Scientist: The target is the addiction module toxin RelE from Verrucomicrobiota: MPLFTELITGLVDDTAYAEFQKELLRNPKKGNVIPHSGGLRKIRMRLPGRGKSGGARVIYLHLEERVIIVFFYVYTKAKSEDLSPDQLKRLRAAAAVIKQEFKL

The starting minibinder is: EELSDEELERLIKAIAEFVASAFKKGEVKAYRVRKSDGFYRFEFSLEAGKQIFDISLISSKKALKKVLKEKSPKDFFKEFLKNFSEYKKEYLNQ

Computed backbone of the complex, before any changes:
């Protein structure tokens, strides 16, 4: 059973998600840096058939020196809140380890 | 020039396990690699504590080749596995 893209495609069509990812690769710094997160960024992905406030939120890390983007979390207000403090702490710690290993 | 399907499969395994090791008690539940127009999509599901994370890593085909030119895909893969093993022992008590 595929878990990740199909879990996300309960929120967004995979073709639309792939187009979003392609566009983010062209402009990886488009999302705002989350303060005190070790470089995590947050950006809204527009969902078809939803208003401007109904889009998905995407948490990601841009590995600038390797031209790689790591997506950690995708959610909507309808299904979840923003990251909890514990979730953010876990992602911050993970981001630090990943950046260190890729010599960022 | 594109990586082979076998190289991509080995790479996603190494990347997923390395990323999972960056989480306390992280465990990869599933992974796959997909090719899109001009980029690779490395996708995996990660369980850490009571949370499931649906993680993707993307890189353009050209950019990924540049990242791997310092090391062959085989050597890059070995480095991921080495770091994962050491990290797992130190941080995950497994």
């Amino acid at each position: 059973m595929p878990l990740f893209t199909e879990l996300i495609t309960g929120l967004v069509d995979d073709t639309a998600y792939a187009e979003f990812q392609k566009e983010l690769l062209r402009n990886p710094k488009k999302g705002n840096v989350i303060p005190h997160s070790g470089g995590l960024r947050k950006i809204r992905m527009r969902l078809p058939g939803r208003g401007k406030s109904g889009g998905a939120r995407v948490i990601y890390l841009h590995l600038e020196e390797r031209v790689i983007i790591v997506f950690f979390y995708v959610y909507t207000k309808a299904k979840s809140e923003d990251l909890s403090p514990d979730q953010l702490k876990r992602l911050r710690a993970a981001a630090a380890v990943i950046k260190q290993e890729f010599k960022l | 020039e594109e990586l082979s399907d076998e190289e991509l499969e080995r790479l996603i395994k190494a990347i997923a396990e390395f990323v999972a090791s960056a989480f306390k008690k992280g465990e990869v539940k599933a992974y796959r690699v997909r090719k899109s127009d001009g980029f690779y999509r490395f996708e995996f599901s990660l369980e850490a504590g009571k949370q499931i994370f649906d993680i993707s890593l993307i890189s353009s085909k050209k950019a990924l080749k540049k990242v791997l030119k310092e090391k062959s895909p085989k050597d890059f893969f070995k480095e991921f596995l080495k770091n994962f093993s050491e990290y797992k022992k130190e941080y995950l008590n497994q």

All structures and changes in binding here come from computation, not measurement. How does D54T fare?

Colleague: It is expected to be a weaker binder than the starting design, which remains the incumbent. On the binder's third strand, Asp54 lies against target Phe4. Threonine meets target Leu3 instead, and the binder shifts. A new hydrogen bond from binder Ser56 to target Thr5 apparently doesn't compensate.

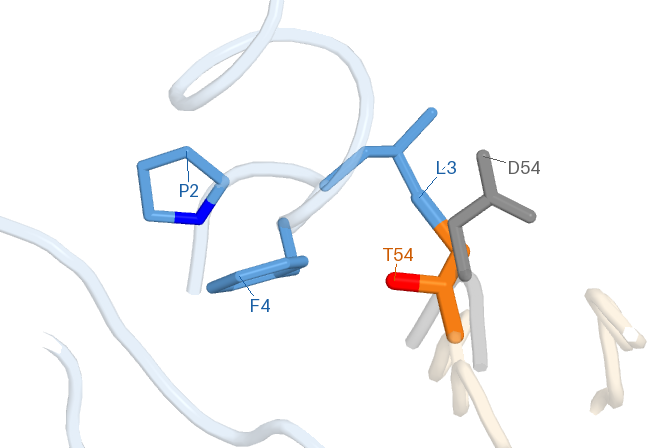
D54T near target Pro2, Leu3 and Phe4, with the old binder overlaid on the new pose, the old side chain gray, the new one orange and target residues blue. Dashes in these pictures mark polar contacts in a single prediction; the discussion ignores those that don't recur across predictions.

Scientist: What about R32L, on the first strand?

Colleague: The model makes binding less likely. Arg32 only grazes target Pro2 and Thr5, but leucine keeps no steady contact and the pose moves. A long, polar side chain may suit this edge better.

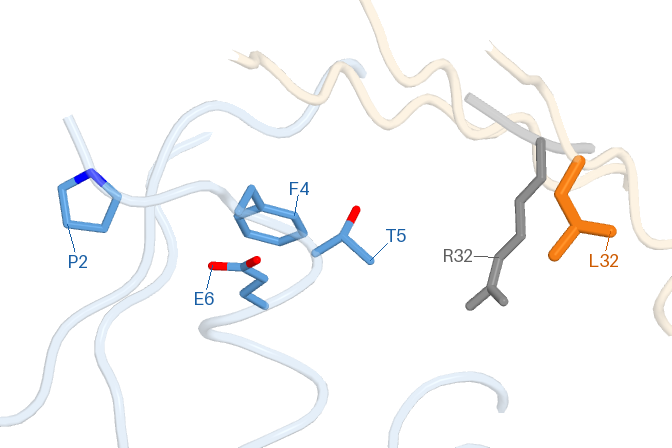
R32L beside target Pro2, Phe4, Thr5 and Glu6.

Scientist: And I55Q, on the third strand?

Colleague: Predicted binding weakens. Ile55 brushes target Val70, Phe71 and Phe72, while glutamine settles on Val70. The binder shifts, its Arg41 trading packing on target Ala18 for Gln21. A polar amide is probably a poor match for that greasy stretch.

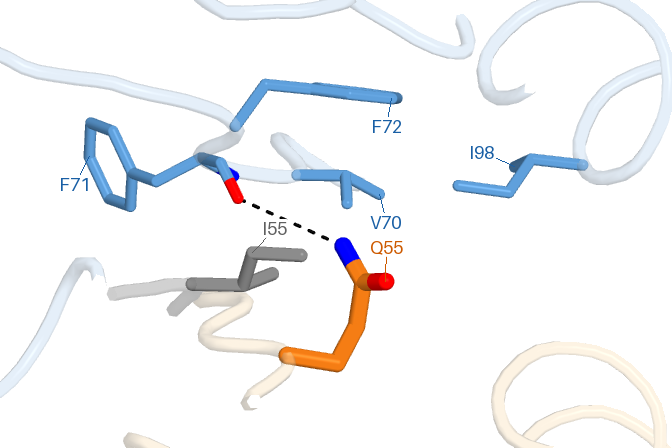
I55Q with target Val70, Phe71, Phe72 and Ile98.

Scientist: What does F18Y do in the first helix?

Colleague: That candidate is less likely to bind, by the model. Phe18 rests on target Ile98 and Glu101. In a shifted pose, tyrosine lies against target Arg66 and hydrogen-bonds to its backbone, while binder Leu57 loses target Val70. The original site may not accommodate the added hydroxyl.

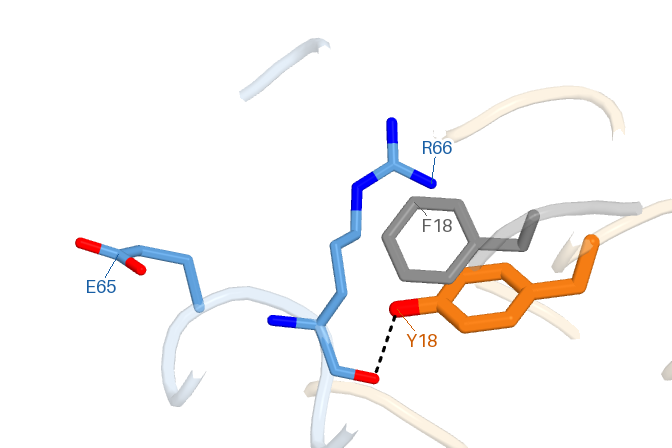
F18Y near target Glu65 and Arg66, with the old binder overlaid on the new pose.

Scientist: Suppose we combine K24P/S45I/F53W.

Colleague: Expect a weaker binder. Loop residue Lys24 loses its faint touch on target Arg90, and second-strand Ser45 its packing on target Leu3. On the third strand, Phe53 skims target Phe72, whereas tryptophan skims Leu3. The pose changes, pulling binder Asp54 and Leu57 off target Phe4 and Val70. No single substitution can be blamed.

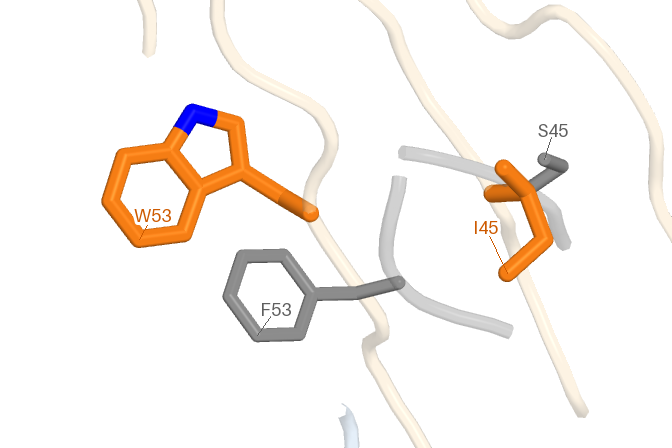
F53W and S45I, with the old binder overlaid on the new pose and no target residue near enough to draw.

Scientist: How about F53A/D54I/S59I, all on the third strand?

Colleague: Binding becomes far less likely, and the model cannot place the binder reliably. The substitutions alter residues that graze target Phe72, lie against Phe4 and hydrogen-bond to the Val67 backbone, respectively. Isoleucine lacks serine's hydroxyl, but without a trustworthy complex the cause stays open.

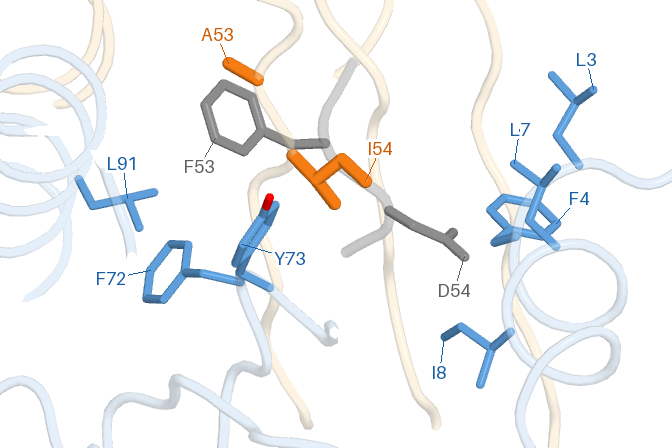
D54I and F53A overlaid on the earlier pose, with target Leu3, Phe4, Leu7, Ile8, Phe72, Tyr73 and Leu91.

Scientist: And I58S alone?

Colleague: It is expected to be a much weaker binder, with no dependable placement. Ile58, on the same strand, pairs its backbone with target Ile69 and nestles against target Gln21, Leu25, Ile69 and Phe71. Small, polar serine would presumably leave that largely hydrophobic patch unfilled.

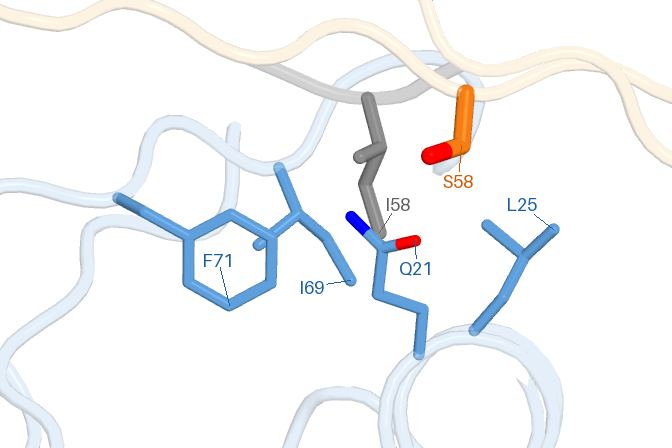
I58S among target Gln21, Leu25, Ile69 and Phe71.

Scientist: What happens with A14F/F53W/I58V?

Colleague: This candidate is more likely to bind, by the model, and becomes the incumbent with all three substitutions. Where Phe53 only skimmed target Phe72, tryptophan's larger ring lies against target Tyr73, Gln87 and Leu91. Val58 gives up target Gln21 but keeps the hydrophobic contacts and backbone pairing. Position 14, in the first helix, has no steady contact before or after. Trp53 is a tempting explanation, but it isn't isolated, and it also appeared in a combination predicted to be weaker.

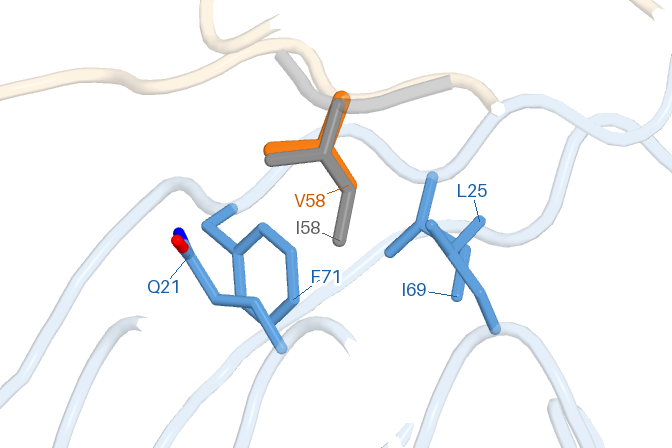
I58V among target Gln21, Leu25, Ile69 and Phe71.

Scientist: Building on that, what does Y31R do?

Colleague: It lowers the predicted chance of binding. First-strand Tyr31 just reaches target Phe4, and arginine makes no lasting contact. Binder Phe18, Ala22 and Ala30 also lose target Val97, Ala94 and Leu3, respectively, so the ring may help support the binding surface.

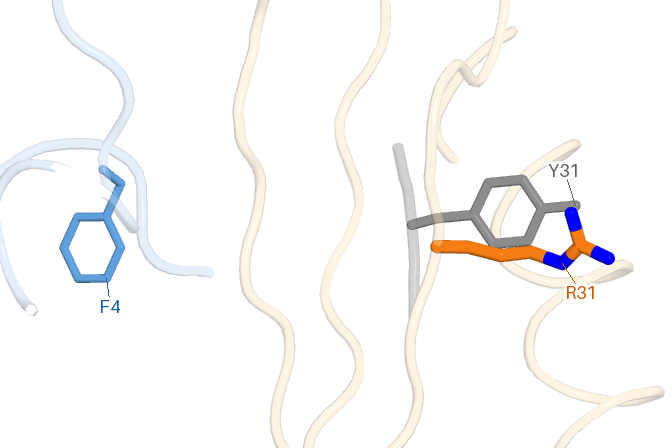
Y31R beside target Phe4.

Scientist: How does E43N compare, on the second strand?

Colleague: It is far less likely to bind, by the model. Glu43 lies against target Thr5, close to the similarly charged target Asp14. Asparagine removes that repulsion and hydrogen-bonds to Thr5, yet the binder moves, and its Phe18, Ala22 and Phe23 lose target Val97, Ala94 and Phe72. New contacts with target Met1 and Gln21 don't seem to offset this. Why the pose changes is unclear.

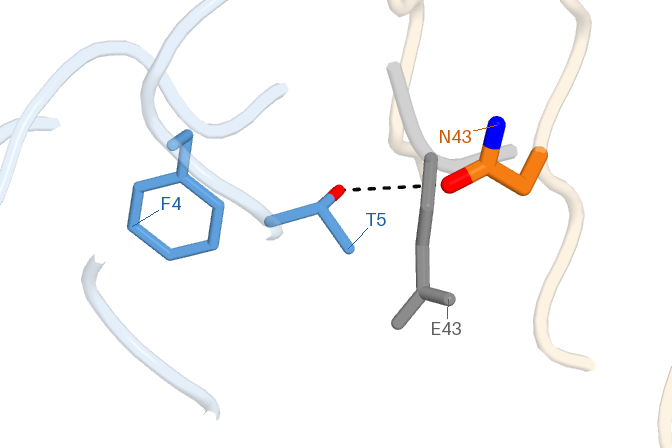
E43N with target Phe4 and Thr5.

Scientist: What about D37W/R41M/Y87N?

Colleague: Predicted binding drops sharply, leaving no credible arrangement. In the incumbent, loop residue Asp37 forms a salt bridge with target Lys22. Second-strand Arg41 forms one with target Asp14, hydrogen-bonds to Gln21 and covers Ala18. Third-helix Tyr87 lies on target Gln100 and Glu101, hydrogen-bonding to the Gln100 backbone. Losing the charge pairs could matter, as could losing the ring.

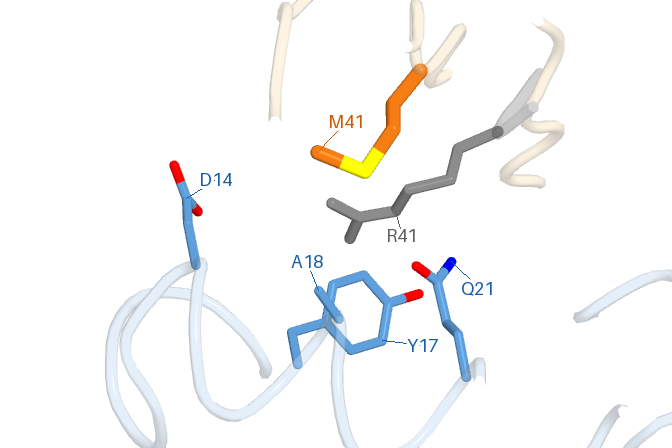
R41M near target Asp14, Tyr17, Ala18 and Gln21.

Scientist: And R41I/W53V/E79W?

Colleague: The model expects a far weaker binder, again of uncertain position. Isoleucine cannot replace Arg41's salt bridge, and valine offers much less surface than Trp53 to target Tyr73, Gln87 and Leu91. Third-helix Glu79 has no steady contact to lose. Their separate effects are unknown.

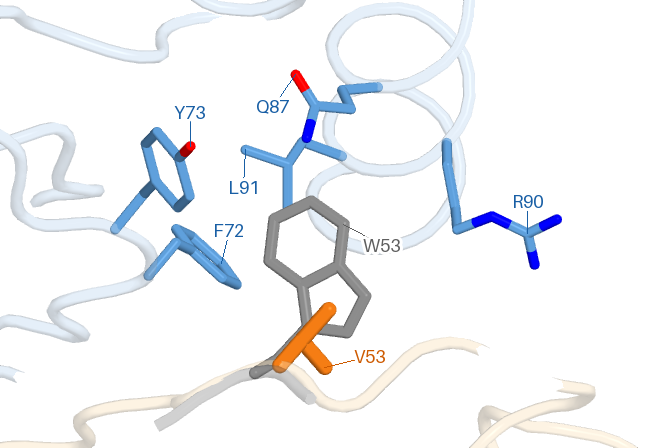
W53V overlaid on the earlier pose, with target Phe72, Tyr73, Gln87, Arg90 and Leu91.

Scientist: What does A63V do in the second helix?

Colleague: Binding is less likely, by the model. Ala63 sits on target Val67, while valine meets Ile68 in an altered pose. Binder Ala22 swaps target Ala94 for Ile98, Phe18 loses target Val97, and Gln51 loses its hydrogen bond to target Gln87. The extra bulk may nudge the binder out of place.

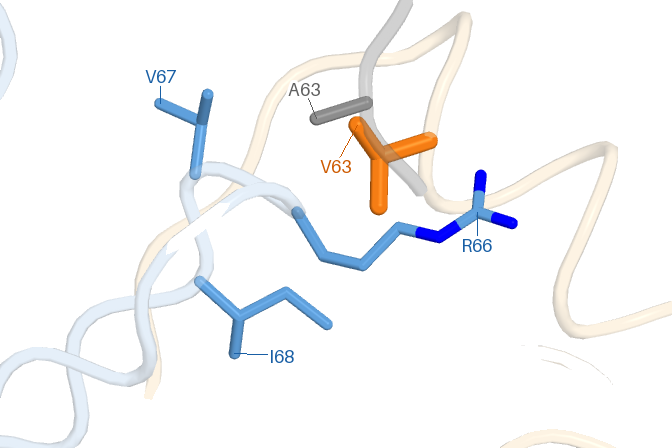
A63V beside target Arg66, Val67 and Ile68.

Scientist: Consider A22V/F23L/I55L.

Colleague: The prediction is a weaker binder. Ala22, in the first helix, fits against target Ala94 and Val97, and the following Phe23 against target Phe72, Arg90, Leu91 and Ala94. Neither replacement holds a steady contact. Position 55 goes from resting on target Phe72 to grazing Val70, and the displaced binder's Phe18 leaves target Val97 and Ile98. All three replacements are hydrophobic, suggesting that shape matters too.

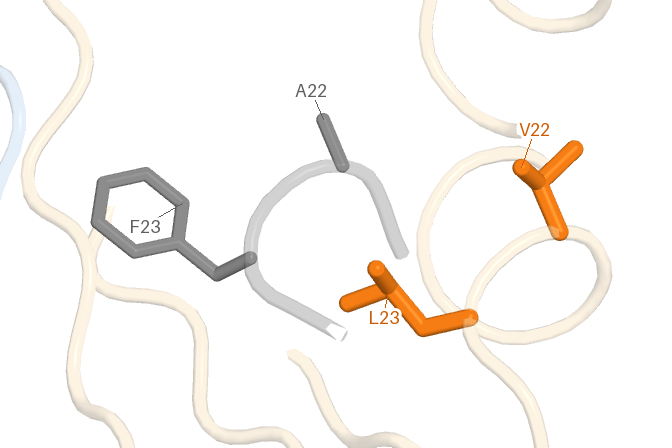
F23L and A22V, with the old binder overlaid on the new pose and no target residue near enough to draw.

Scientist: How does R32Y/L57F/E70R fare?

Colleague: It is much less likely to bind, and the model settles on no convincing complex. In the incumbent, Arg32 lies on target Phe4 and hydrogen-bonds to Thr5. Third-strand Leu57 fits against target Ile68, Val70 and Phe102, and second-helix Glu70 forms a salt bridge with target Arg66. Crowding at 57 or charge reversal at 70 could contribute, as could losing Arg32.

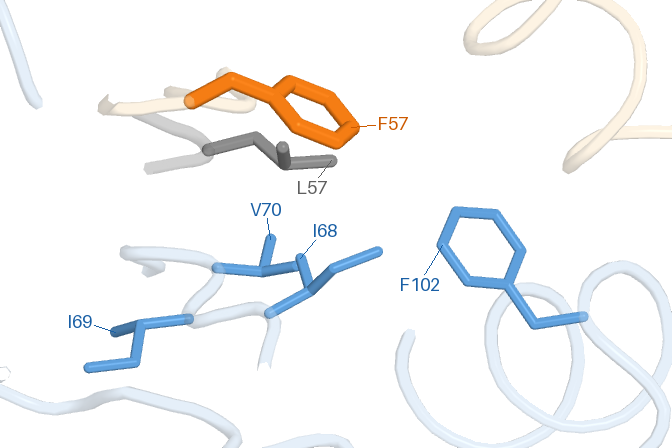
L57F among target Ile68, Ile69, Val70 and Phe102.

Scientist: And F23Y/R32N/D54E?

Colleague: Modelled binding is weaker. Asp54 lies against target Phe4 and Thr5; the longer glutamate also reaches Leu3 and hydrogen-bonds to Thr5 and the backbones of Phe4 and Thr5. But the pose shifts, Tyr23 and Asn32 keep none of their predecessors' contacts, and binder Ala22 leaves target Ala94 and Val97. Local hydrogen bonds apparently don't repay the wider losses.

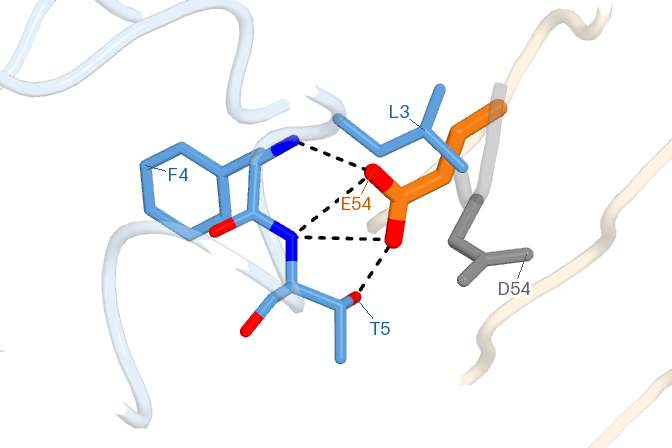
D54E with target Leu3, Phe4 and Thr5, the old binder overlaid on the new pose.

Scientist: What about F18L?

Colleague: It is expected to be a much stronger binder and becomes the incumbent. Phe18 lies on target Val97, Ile98 and Glu101; leucine keeps Ile98 and Glu101 and trades Val97 for Phe102. Binder Ala22 gains target Ile98, and Gln51 exchanges its hydrogen bond for packing on target Gln87 and Val74, although Phe23 loses target Arg90 and Trp53 loses target Tyr73. Considering tyrosine's result too, a compact nonpolar side chain may seat this helix better than a ring.

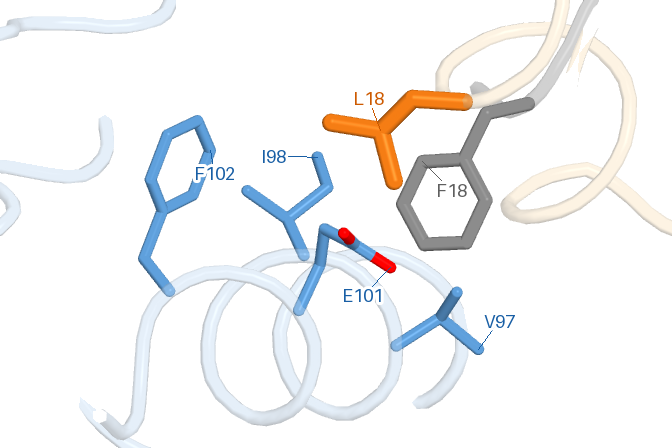
F18L against target Val97, Ile98, Glu101 and Phe102.

Scientist: Which design is best overall?

Colleague: The one carrying A14F/F18L/F53W/I58V, which has a confidently modelled interface and is far more likely to bind than the start, by the model: EELSDEELERLIKFIAELVASAFKKGEVKAYRVRKSDGFYRFEFSLEAGKQIWDISLVSSKKALKKVLKEKSPKDFFKEFLKNFSEYKKEYLNQ

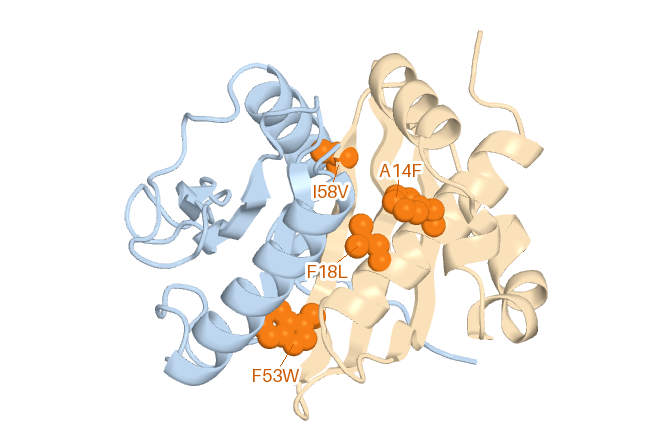
The final complex, with the target pale blue, the binder pale orange and side chains that differ from the start as orange spheres.

Scientist: So what does this target want from a binder?

Colleague: The predictions favor a strand whose backbone, at binder positions 54, 56 and 58, pairs with target Tyr73, Phe71 and Ile69. It carries hydrophobic Ile55, Leu57 and valine or isoleucine at 58, with Trp53 against target Val74, Gln87 and Leu91. Along the target's C-terminal helix, they favor leucine at binder position 18, flanked by small Ala22, Phe23 and Phe14, which now reaches target Glu101 and Phe102.

Around that core, the preferred design pairs binder Arg34 and Arg41 with target Asp14, Asp37 with target Lys22, Glu70 with target Arg66, and Arg32 with target Glu6. It also keeps binder Phe39 against target Leu25, and retains Tyr31, Glu43 and Asp54.

The predictions argue against serine at 58, glutamine at 55, tyrosine at 18 and valine at 63. They also discourage trading broad packing for a local hydrogen bond, or assuming that nearby like charges, such as binder Glu43 and target Asp14, need fixing.